# Antibody Fv variants against human FDXACB1

The target is human ferredoxin-fold anticodon-binding domain-containing protein 1 (FDXACB1).

Target sequence: LYPPCYVHDVSFWIDQKKGFDELEFHTVARAVSQDTIISIQFLSRFQHPKTQQVSLCYRLTYQTCDKALTQQQVASMQSQFRKEIQQHLYVIPR

Starting Fv, numbered sequentially along each chain: VH: QVQLVQSGAEVKKPGATVKISCKVSGYTFDVYYMHWVQQAPGKGLEWMGRVDPEDGETKYDPKFQGRVTITADTSTDTAYMELSSLRSEDTAVYYCARDYQPEISYQRYFDYWGQGTLVTVSS VL: DIVMTQSPDSLAVSLGERATINCKSSQSVLLYPDNKNYLAWYQQKPGQPPKLLIYYASTRESGVPDRFSGSGSGTDFTLTISSLQAEDVAVYYCQQYYGHPTFGQGTKLEQL

Predicted starting complex, target first:
């Protein structure tokens, strides 16, 4: 039965010279969540009209097959994921 | 007018190190990444790694990790690729190549290439 | 790594005839944020470095003749030379740049 499913979005500014590595983004998500993130969906791109900065938004779905996740566990994974992408992908979380 | 001019051919023995230069002109060196590509005789192209000349940050293909060092000197507009512990299978032409800097992410197609440097590794 | 596979390994085409080279990637090279296929084509003649022909799967680089065109999306891509010229005899490579760069094994195009 179940386990509950949690959805969190992550938005971030990219470094347009270094570029955004979408493959590495998925790799970091798997590593931080120990494969608890089962879906990663691109939602939107925003380009700031004056600065030309670009931000991206992705939706993460957390679920396990064999353990109930708590909201606090998922929030911790999401917080760690935000830190890890900032460290590894040249992004600034929003 | 963009030019990438590489140093000349080299003959090396197994276990030695080679360092190839790539001097650029016709553009602002530190704006673009510099990449290195290996082509063994009768074989295809294989990406080795790249450097960002602005801050010296590098990435390498795992095949070459630990043996390759790619650097850039903005005072002379010259990139370098050093390959150590040479083996006979490292006999190849080595190219430097400039990427095109796009708006969004991780683009590494190569609009200008050096003329190539043949490295021969033989006993 | 994204593996790029070209077909055929070689082909011979008469002057003025169409040449078609296929390239398949082991996974999609479509980047969702900009909806572009991160796929390039190069021409390489003996003793010369590769020359960029096509980027974003179908956009011709400046100075490349109109007879060269690229098509395809996702994982399946095609380079077409509509009317072969003698100077088009070369090896052709596809390359993805969705992830770290990888190249196809090359296709040798000869004059029949």
């Amino acid at each position: 039965l179940y386990p509950p499913c949690y959805v969190h979005d992550v938005s971030f500014w990219i470094d347009q010279k270094k570029g955004f590595d979408e493959l590495e983004f998925h790799t970091v998500a798997r590593a931080v969540s120990q494969d608890t993130i089962i879906s990663i969906q691109f939602l939107s791109r925003f380009q700031h009209p004056k600065t030309q900065q670009v931000s991206l938004c992705y939706r993460l779905t957390y679920q396990t097959c064999d353990k109930a996740l708590t909201q606090q566990q998922v929030a911790s994974m999401q917080s760690q994921f935000r830190k890890e992408i900032q460290q590894h992908l040249y992004v600034i979380p929003r | 007018q963009v030019q990438l001019v590489q140093s000349g051919a080299e003959v090396k023995k197994p276990g030695a190190t080679v360092k190839i230069s790539c001097k650029v002109s016709g553009y602002t060196f530190d704006v673009y990444y510099m990449h290195w590509v290996q082509q063994a005789p009768g074989k295809g192209l294989e990406w080795m790694g790249r450097v960002d000349p602005e801050d010296g940050e590098t990435k390498y293909d795992p095949k070459f990790q630990g043996r390759v060092t790619i650097t850039a000197d903005t005072s002379t507009d010259t990139a370098y690729m050093e390959l150590s512990s040479l083996r006979s299978e490292d006999t190849a032409v080595y190219y430097c190549a400039r990427d095109y800097q796009p708006e969004i992410s991780y683009q590494r197609y190569f609009d200008y290439w050096g003329q190539g440097t043949l490295v021969t590794v033989s006993s | 790594d994204i593996v790029m596979t070209q077909s055929p390994d070689s082909l011979a085409v008469s002057l003025g005839e169409r040449a078609t080279i296929n390239c398949k990637s082991s996974q999609s090279v479509l980047l969702y944020p900009d909806n572009k296929n991160y796929l390039a084509w190069y021409q390489q003649k003996p003793g010369q470095p590769p020359k960029l022909l096509i980027y974003y799967a179908s956009t011709r680089e400046s100075g490349v003749p109109d007879r060269f065109s690229g098509s395809g999306s996702g994982t399946d891509f095609t380079l077409t030379i509509s009317s072969l010229q003698a100077e088009d005899v070369a090896v052709y490579y596809c390359q993805q740049y969705y992830g770290h760069p990888t190249f196809g094994q090359g296709t040798k195009l000869e004059q029949l």

All structures and effects on binding described here come from a prediction model, not from laboratory measurement.

## 1. Heavy-chain V31W

Heavy-chain V31, in CDR-H1, only grazes target K17. Replacing it with tryptophan is predicted to be damaging, so the starting design stays. The model cannot place this variant with confidence, which leaves no reliable contacts to explain the result.

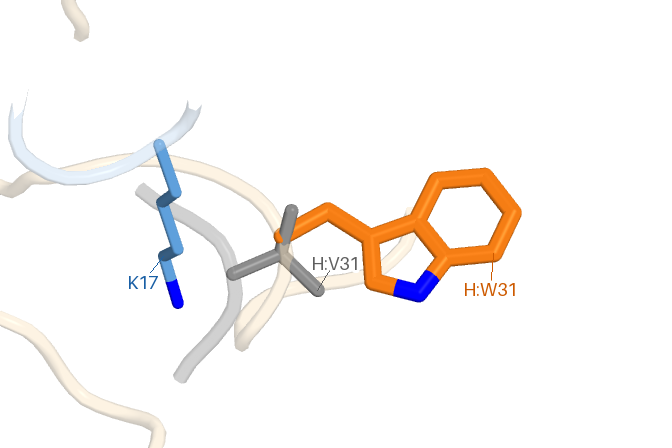
Heavy-chain V31W beside target K17, with the old side chain in gray, the new one in orange and the target in blue. The close-ups each come from a single predicted structure, whose polar contacts are dashed; the discussion ignores those that don't recur across predictions.

## 2. Light-chain L31E

Light-chain L31, in CDR-L1, rests against target E22. With glutamate here, the antibody is predicted to bind far worse than the starting design. Its pose is uncertain, but a plausible cause is repulsion from putting one carboxylate next to another.

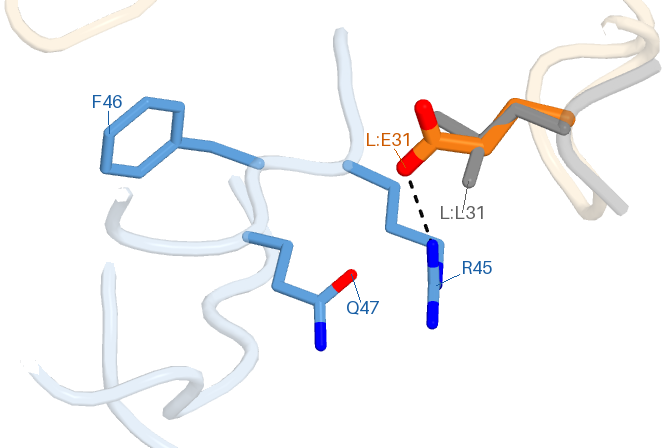
Light-chain L31E, with the old binder superposed on the new pose and target R45, F46 and Q47 drawn.

## 3. Light-chain P33W

Further along CDR-L1, light-chain P33 sits on target F42 and L56, two hydrophobic strand residues. The tryptophan variant is a poorer predicted binder than the start. No dependable pose emerges, so we can only suppose that the indole is too large for this spot, or that the loop needs proline's rigidity.

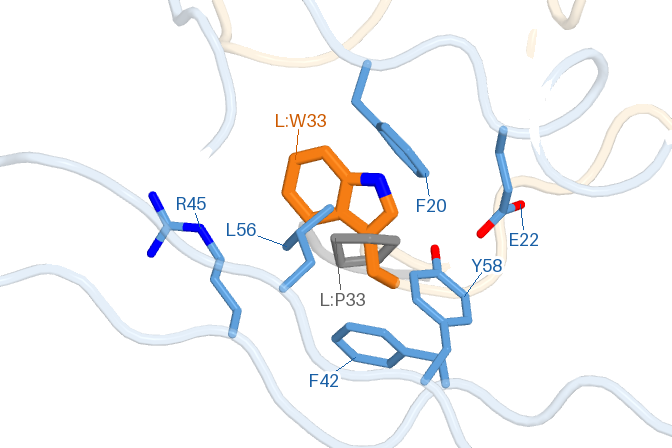
Light-chain P33W among target F20, E22, F42, R45, L56 and Y58.

## 4. Light-chain L31Y

The light-chain leucine that leans on target E22 now becomes tyrosine. This variant is far superior by the score and becomes the best design so far.

Light-chain Y31 lies against both target F20 and E22 and hydrogen-bonds to the F20 backbone. Its neighbour, light-chain Y32, also settles onto E22, although heavy-chain E103 loses its salt bridge to target R45. Tyrosine probably suits the site because it offers a broad packing surface and a hydrogen-bonding group without bringing a negative charge near E22.

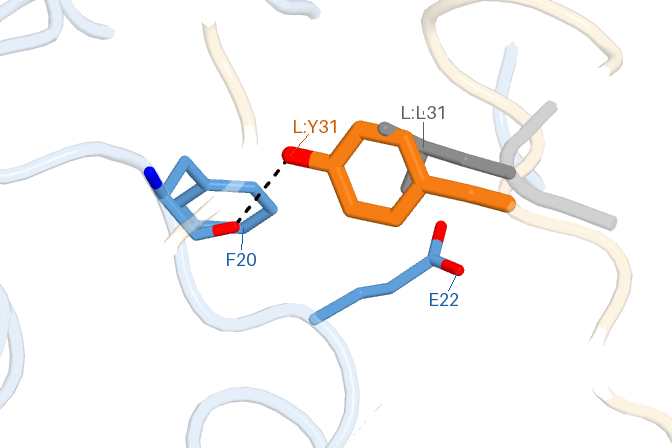
Light-chain L31Y with target F20 and E22.

## 5. Heavy-chain Q107D

Heavy-chain Q107, in CDR-H3, has no lasting contact with the target. Aspartate is predicted to be tolerated, scoring about level with the best design so far, and is not carried forward.

The new side chain does not engage the target either, which may be why little changes. Elsewhere, light-chain Y32 trades its packing on target E22 for a backbone hydrogen bond, and heavy-chain Y33 loosens from target K18.

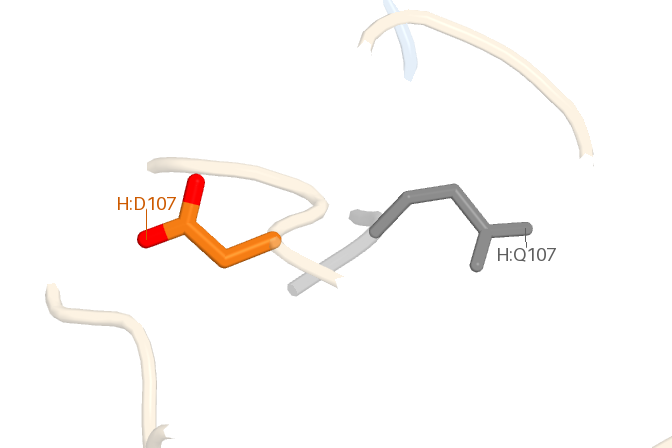
Heavy-chain Q107D, with no target residue near enough to be drawn.

## 6. Heavy-chain Q107R

The same unengaged heavy-chain glutamine is changed to arginine. By the model, this variant is less likely to bind than the best design so far.

The arginine does form a salt bridge with target D21, and heavy-chain Y106 picks up contact with target K18, while light-chain Y32 stops packing against target E22. These contacts do not readily explain the decline. Perhaps the ion pair fails to repay the cost of ordering and desolvating a long, charged side chain.

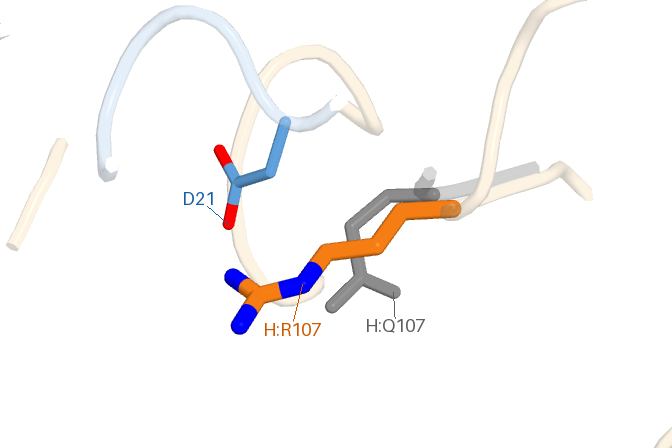
Heavy-chain Q107R with target D21.

## 7. Heavy-chain Q107W

Tryptophan is next in place of heavy-chain Q107, which still lacks a steady partner. The variant is predicted to bind far better and takes over as the best design so far.

Heavy-chain W107 hydrogen-bonds to target D21. In addition, heavy-chain Y106 pairs backbone to backbone with target F20, and the backbone of light-chain Y32 bonds to target E22. Since arginine also reaches D21, touching that residue is evidently not enough. The rigid indole may both donate a hydrogen bond and brace CDR-H3 against the target loop.

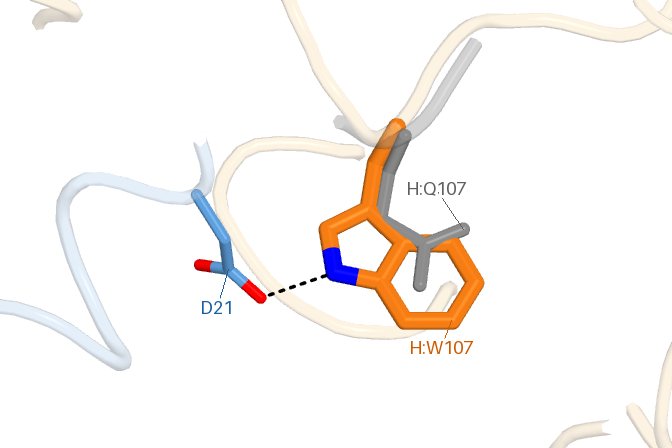
Heavy-chain Q107W with target D21.

## 8. Light-chain Y32T and Y98N

Two light-chain tyrosines change together. Y32 contacts target E22 and F42 and bonds to E22 through its backbone, while Y98, in CDR-L3, hydrogen-bonds to target E22 and covers both it and L23. With threonine and asparagine in their places, the variant is inferior by the score and is set aside.

Light-chain T32 keeps the old contacts and adds a hydrogen bond to target E22, but N98 retains only target L23. Light-chain Y31 also loses its packing on target F20. Suspicion therefore falls on the shorter residue at light-chain 98, though neither mutation is tested alone.

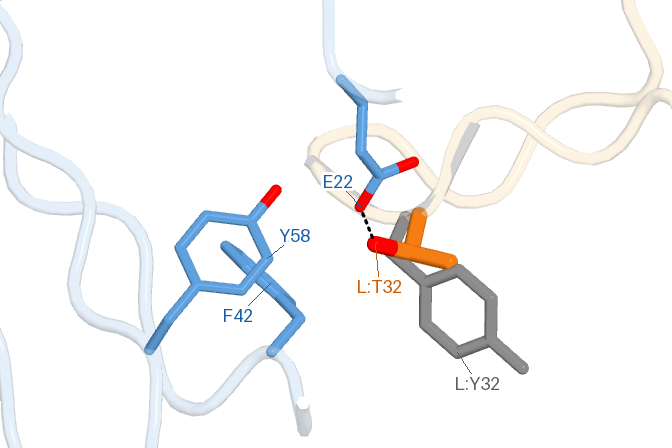
Light-chain Y32T with target E22, F42 and Y58.

## 9. Heavy-chain E54K

Heavy-chain E54, in CDR-H2, forms a salt bridge with target K17, and lysine reverses its charge. The mutation is predicted to be severely damaging relative to the best design so far.

The new lysine hardly reaches K17, and heavy-chain R50 ends up near the like-charged target K18. All three hydrogen bonds gained in variant 7 disappear, although others form. An added positive charge facing two target lysines probably unsettles the fit well beyond the mutated site.

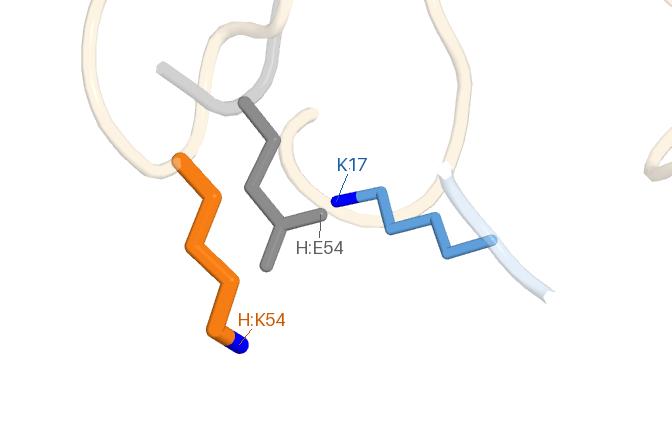
Heavy-chain E54K with target K17.

## 10. Heavy-chain E54D and E103Y, light-chain Y31V

In the best design so far, heavy-chain E54 pairs with target K17, heavy-chain E103 in CDR-H3 again pairs with target R45, and light-chain Y31 holds target F20 and E22. Changing them to aspartate, tyrosine and valine, respectively, gives a far poorer predicted binder.

Heavy-chain D54 preserves its salt bridge, and heavy-chain Y103 lies along R45 and hydrogen-bonds to it. Light-chain V31, however, gives up F20 and merely brushes E22. Given variant 4, losing that tyrosine is the likeliest cause, but the three effects cannot be separated.

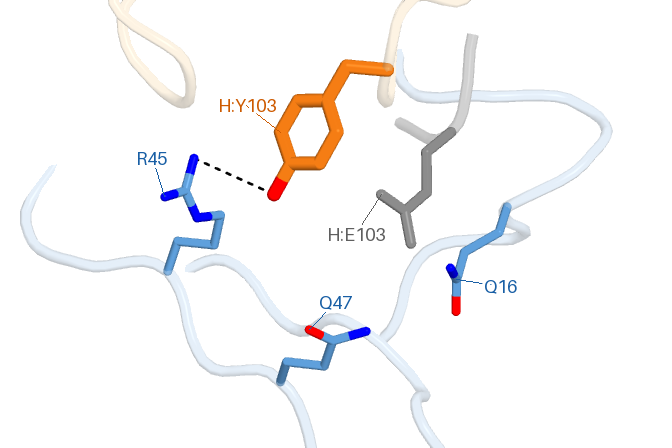
Heavy-chain E103Y with target Q16, R45 and Q47.

## 11. Heavy-chain V31D and E54Q, light-chain Y32H

Before these mutations, heavy-chain V31 has no stable partner, heavy-chain E54 bridges to target K17, and light-chain Y32 contacts target E22 and F42. The combination is predicted to be advantageous, and all three mutations enter the best design so far.

Light-chain H32 keeps the tyrosine's contacts and adds a hydrogen bond to E22, while the backbone of light-chain P33 bonds to target R45. Heavy-chain Q54 loses the salt bridge, and heavy-chain D31 makes no steady contact, though its charge might compensate at a distance. No single mutation can take the credit. Still, the K17 salt bridge is dispensable here, suggesting that heavy-chain E54K suffers mainly from its positive charge.

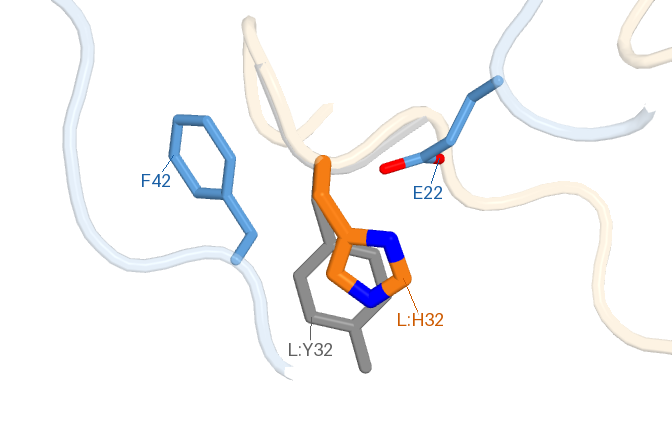
Light-chain Y32H with target E22 and F42.

## 12. Heavy-chain E57V and light-chain Y98K

Heavy-chain E57, in CDR-H2, makes a salt bridge to target K18 and a hydrogen bond to target Y90. Light-chain Y98 bonds to target E22 and packs against E22 and L23. The double mutant is predicted to bind worse than the best design so far.

Light-chain K98 keeps the packing and forms a salt bridge with E22. Heavy-chain V57 loses both polar interactions, and heavy-chain D52 also lets go of K18. Thinning the acidic cluster around that lysine may outweigh the new ion pair, although either mutation could contribute.

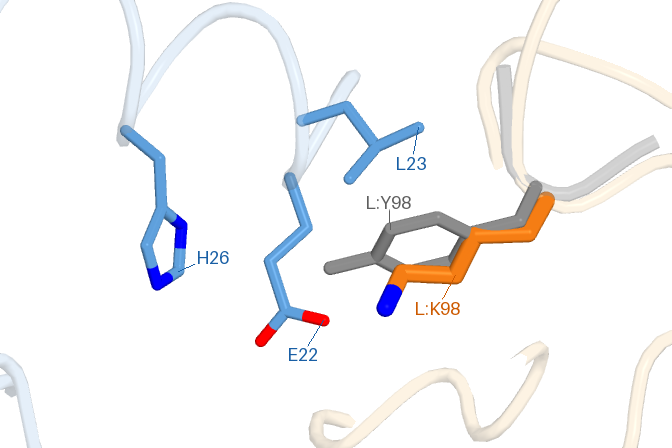
Light-chain Y98K with target E22, L23 and H26.

## 13. Heavy-chain Y33V

Heavy-chain Y33, in CDR-H1, makes only glancing contact with target K17 and K18. Valine leaves the antibody less likely to bind, by the model, so tyrosine stays.

The valine has no steady contact of its own. Heavy-chain Q54 and Q101 gain contacts with target K17, but heavy-chain R108 loses its bond to the K17 backbone, and heavy-chain Y106 no longer packs against target G19 and F20. The ring at heavy-chain 33 may thus act indirectly, supporting CDR-H3.

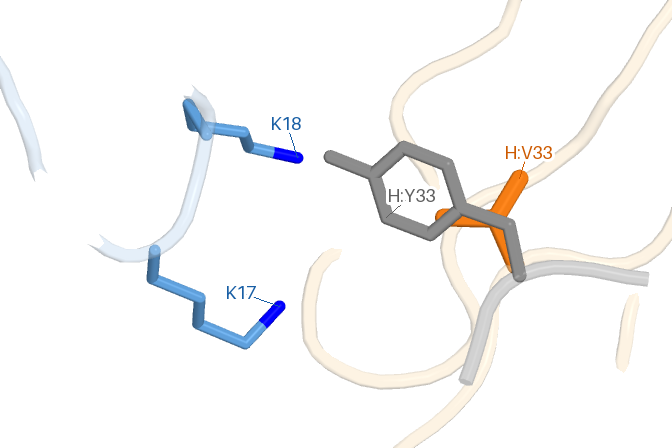
Heavy-chain Y33V with target K17 and K18.

## 14. Light-chain H32G

Light-chain H32 touches target F42 and E22, bonding to E22 through both side chain and backbone. Glycine is predicted to be tolerated, with essentially no change, and histidine is retained.

The backbone bond to E22 survives. Light-chain P33 loses its bond to target R45, while heavy-chain D31 and Q101 gain hydrogen bonds with target K17. Either the histidine side chain adds little, or these gains offset its removal.

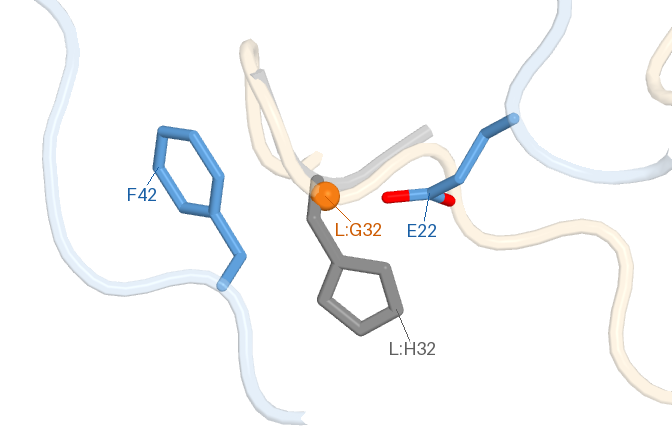
Light-chain H32G with target E22 and F42.

## The best design and what the predictions favor

Variant 11 is the best overall and a far better predicted binder than the start. It carries heavy-chain V31D, E54Q and Q107W with light-chain L31Y and Y32H, and its interface is modelled with confidence.

Final sequence: VH: QVQLVQSGAEVKKPGATVKISCKVSGYTFDDYYMHWVQQAPGKGLEWMGRVDPQDGETKYDPKFQGRVTITADTSTDTAYMELSSLRSEDTAVYYCARDYQPEISYWRYFDYWGQGTLVTVSS VL: DIVMTQSPDSLAVSLGERATINCKSSQSVLYHPDNKNYLAWYQQKPGQPPKLLIYYASTRESGVPDRFSGSGSGTDFTLTISSLQAEDVAVYYCQQYYGHPTFGQGTKLEQL

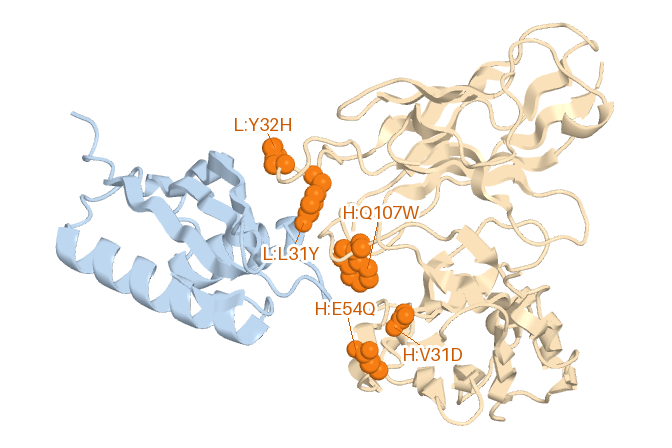
The final complex, with the target in pale blue, the antibody in pale orange and side chains that differ from the start as orange spheres.

The predictions most clearly favor hydrogen-bonding aromatics around target F20, D21 and E22: tyrosine at light-chain 31 and tryptophan at heavy-chain 107. Compact light-chain P33 suits target F42 and L56, and light-chain Y98 covers target E22 and L23. Heavy-chain I104 and Y106, never varied, supply packing and backbone bonds to target F20, with heavy-chain Y33 apparently supporting their loop.

The favored design also surrounds target K18 with the acidic heavy-chain D52, D55 and E57, and pairs target R45 with heavy-chain E103. Light-chain 32 can do without a side chain, and heavy-chain 54 can be neutral, at least in the final combination.

The model disfavors positive charge at heavy-chain 54 or 107, glutamate at light-chain 31, tryptophan at heavy-chain 31 or light-chain 33, and valine at heavy-chain 33. A new salt bridge alone does not ensure better predicted binding to this surface.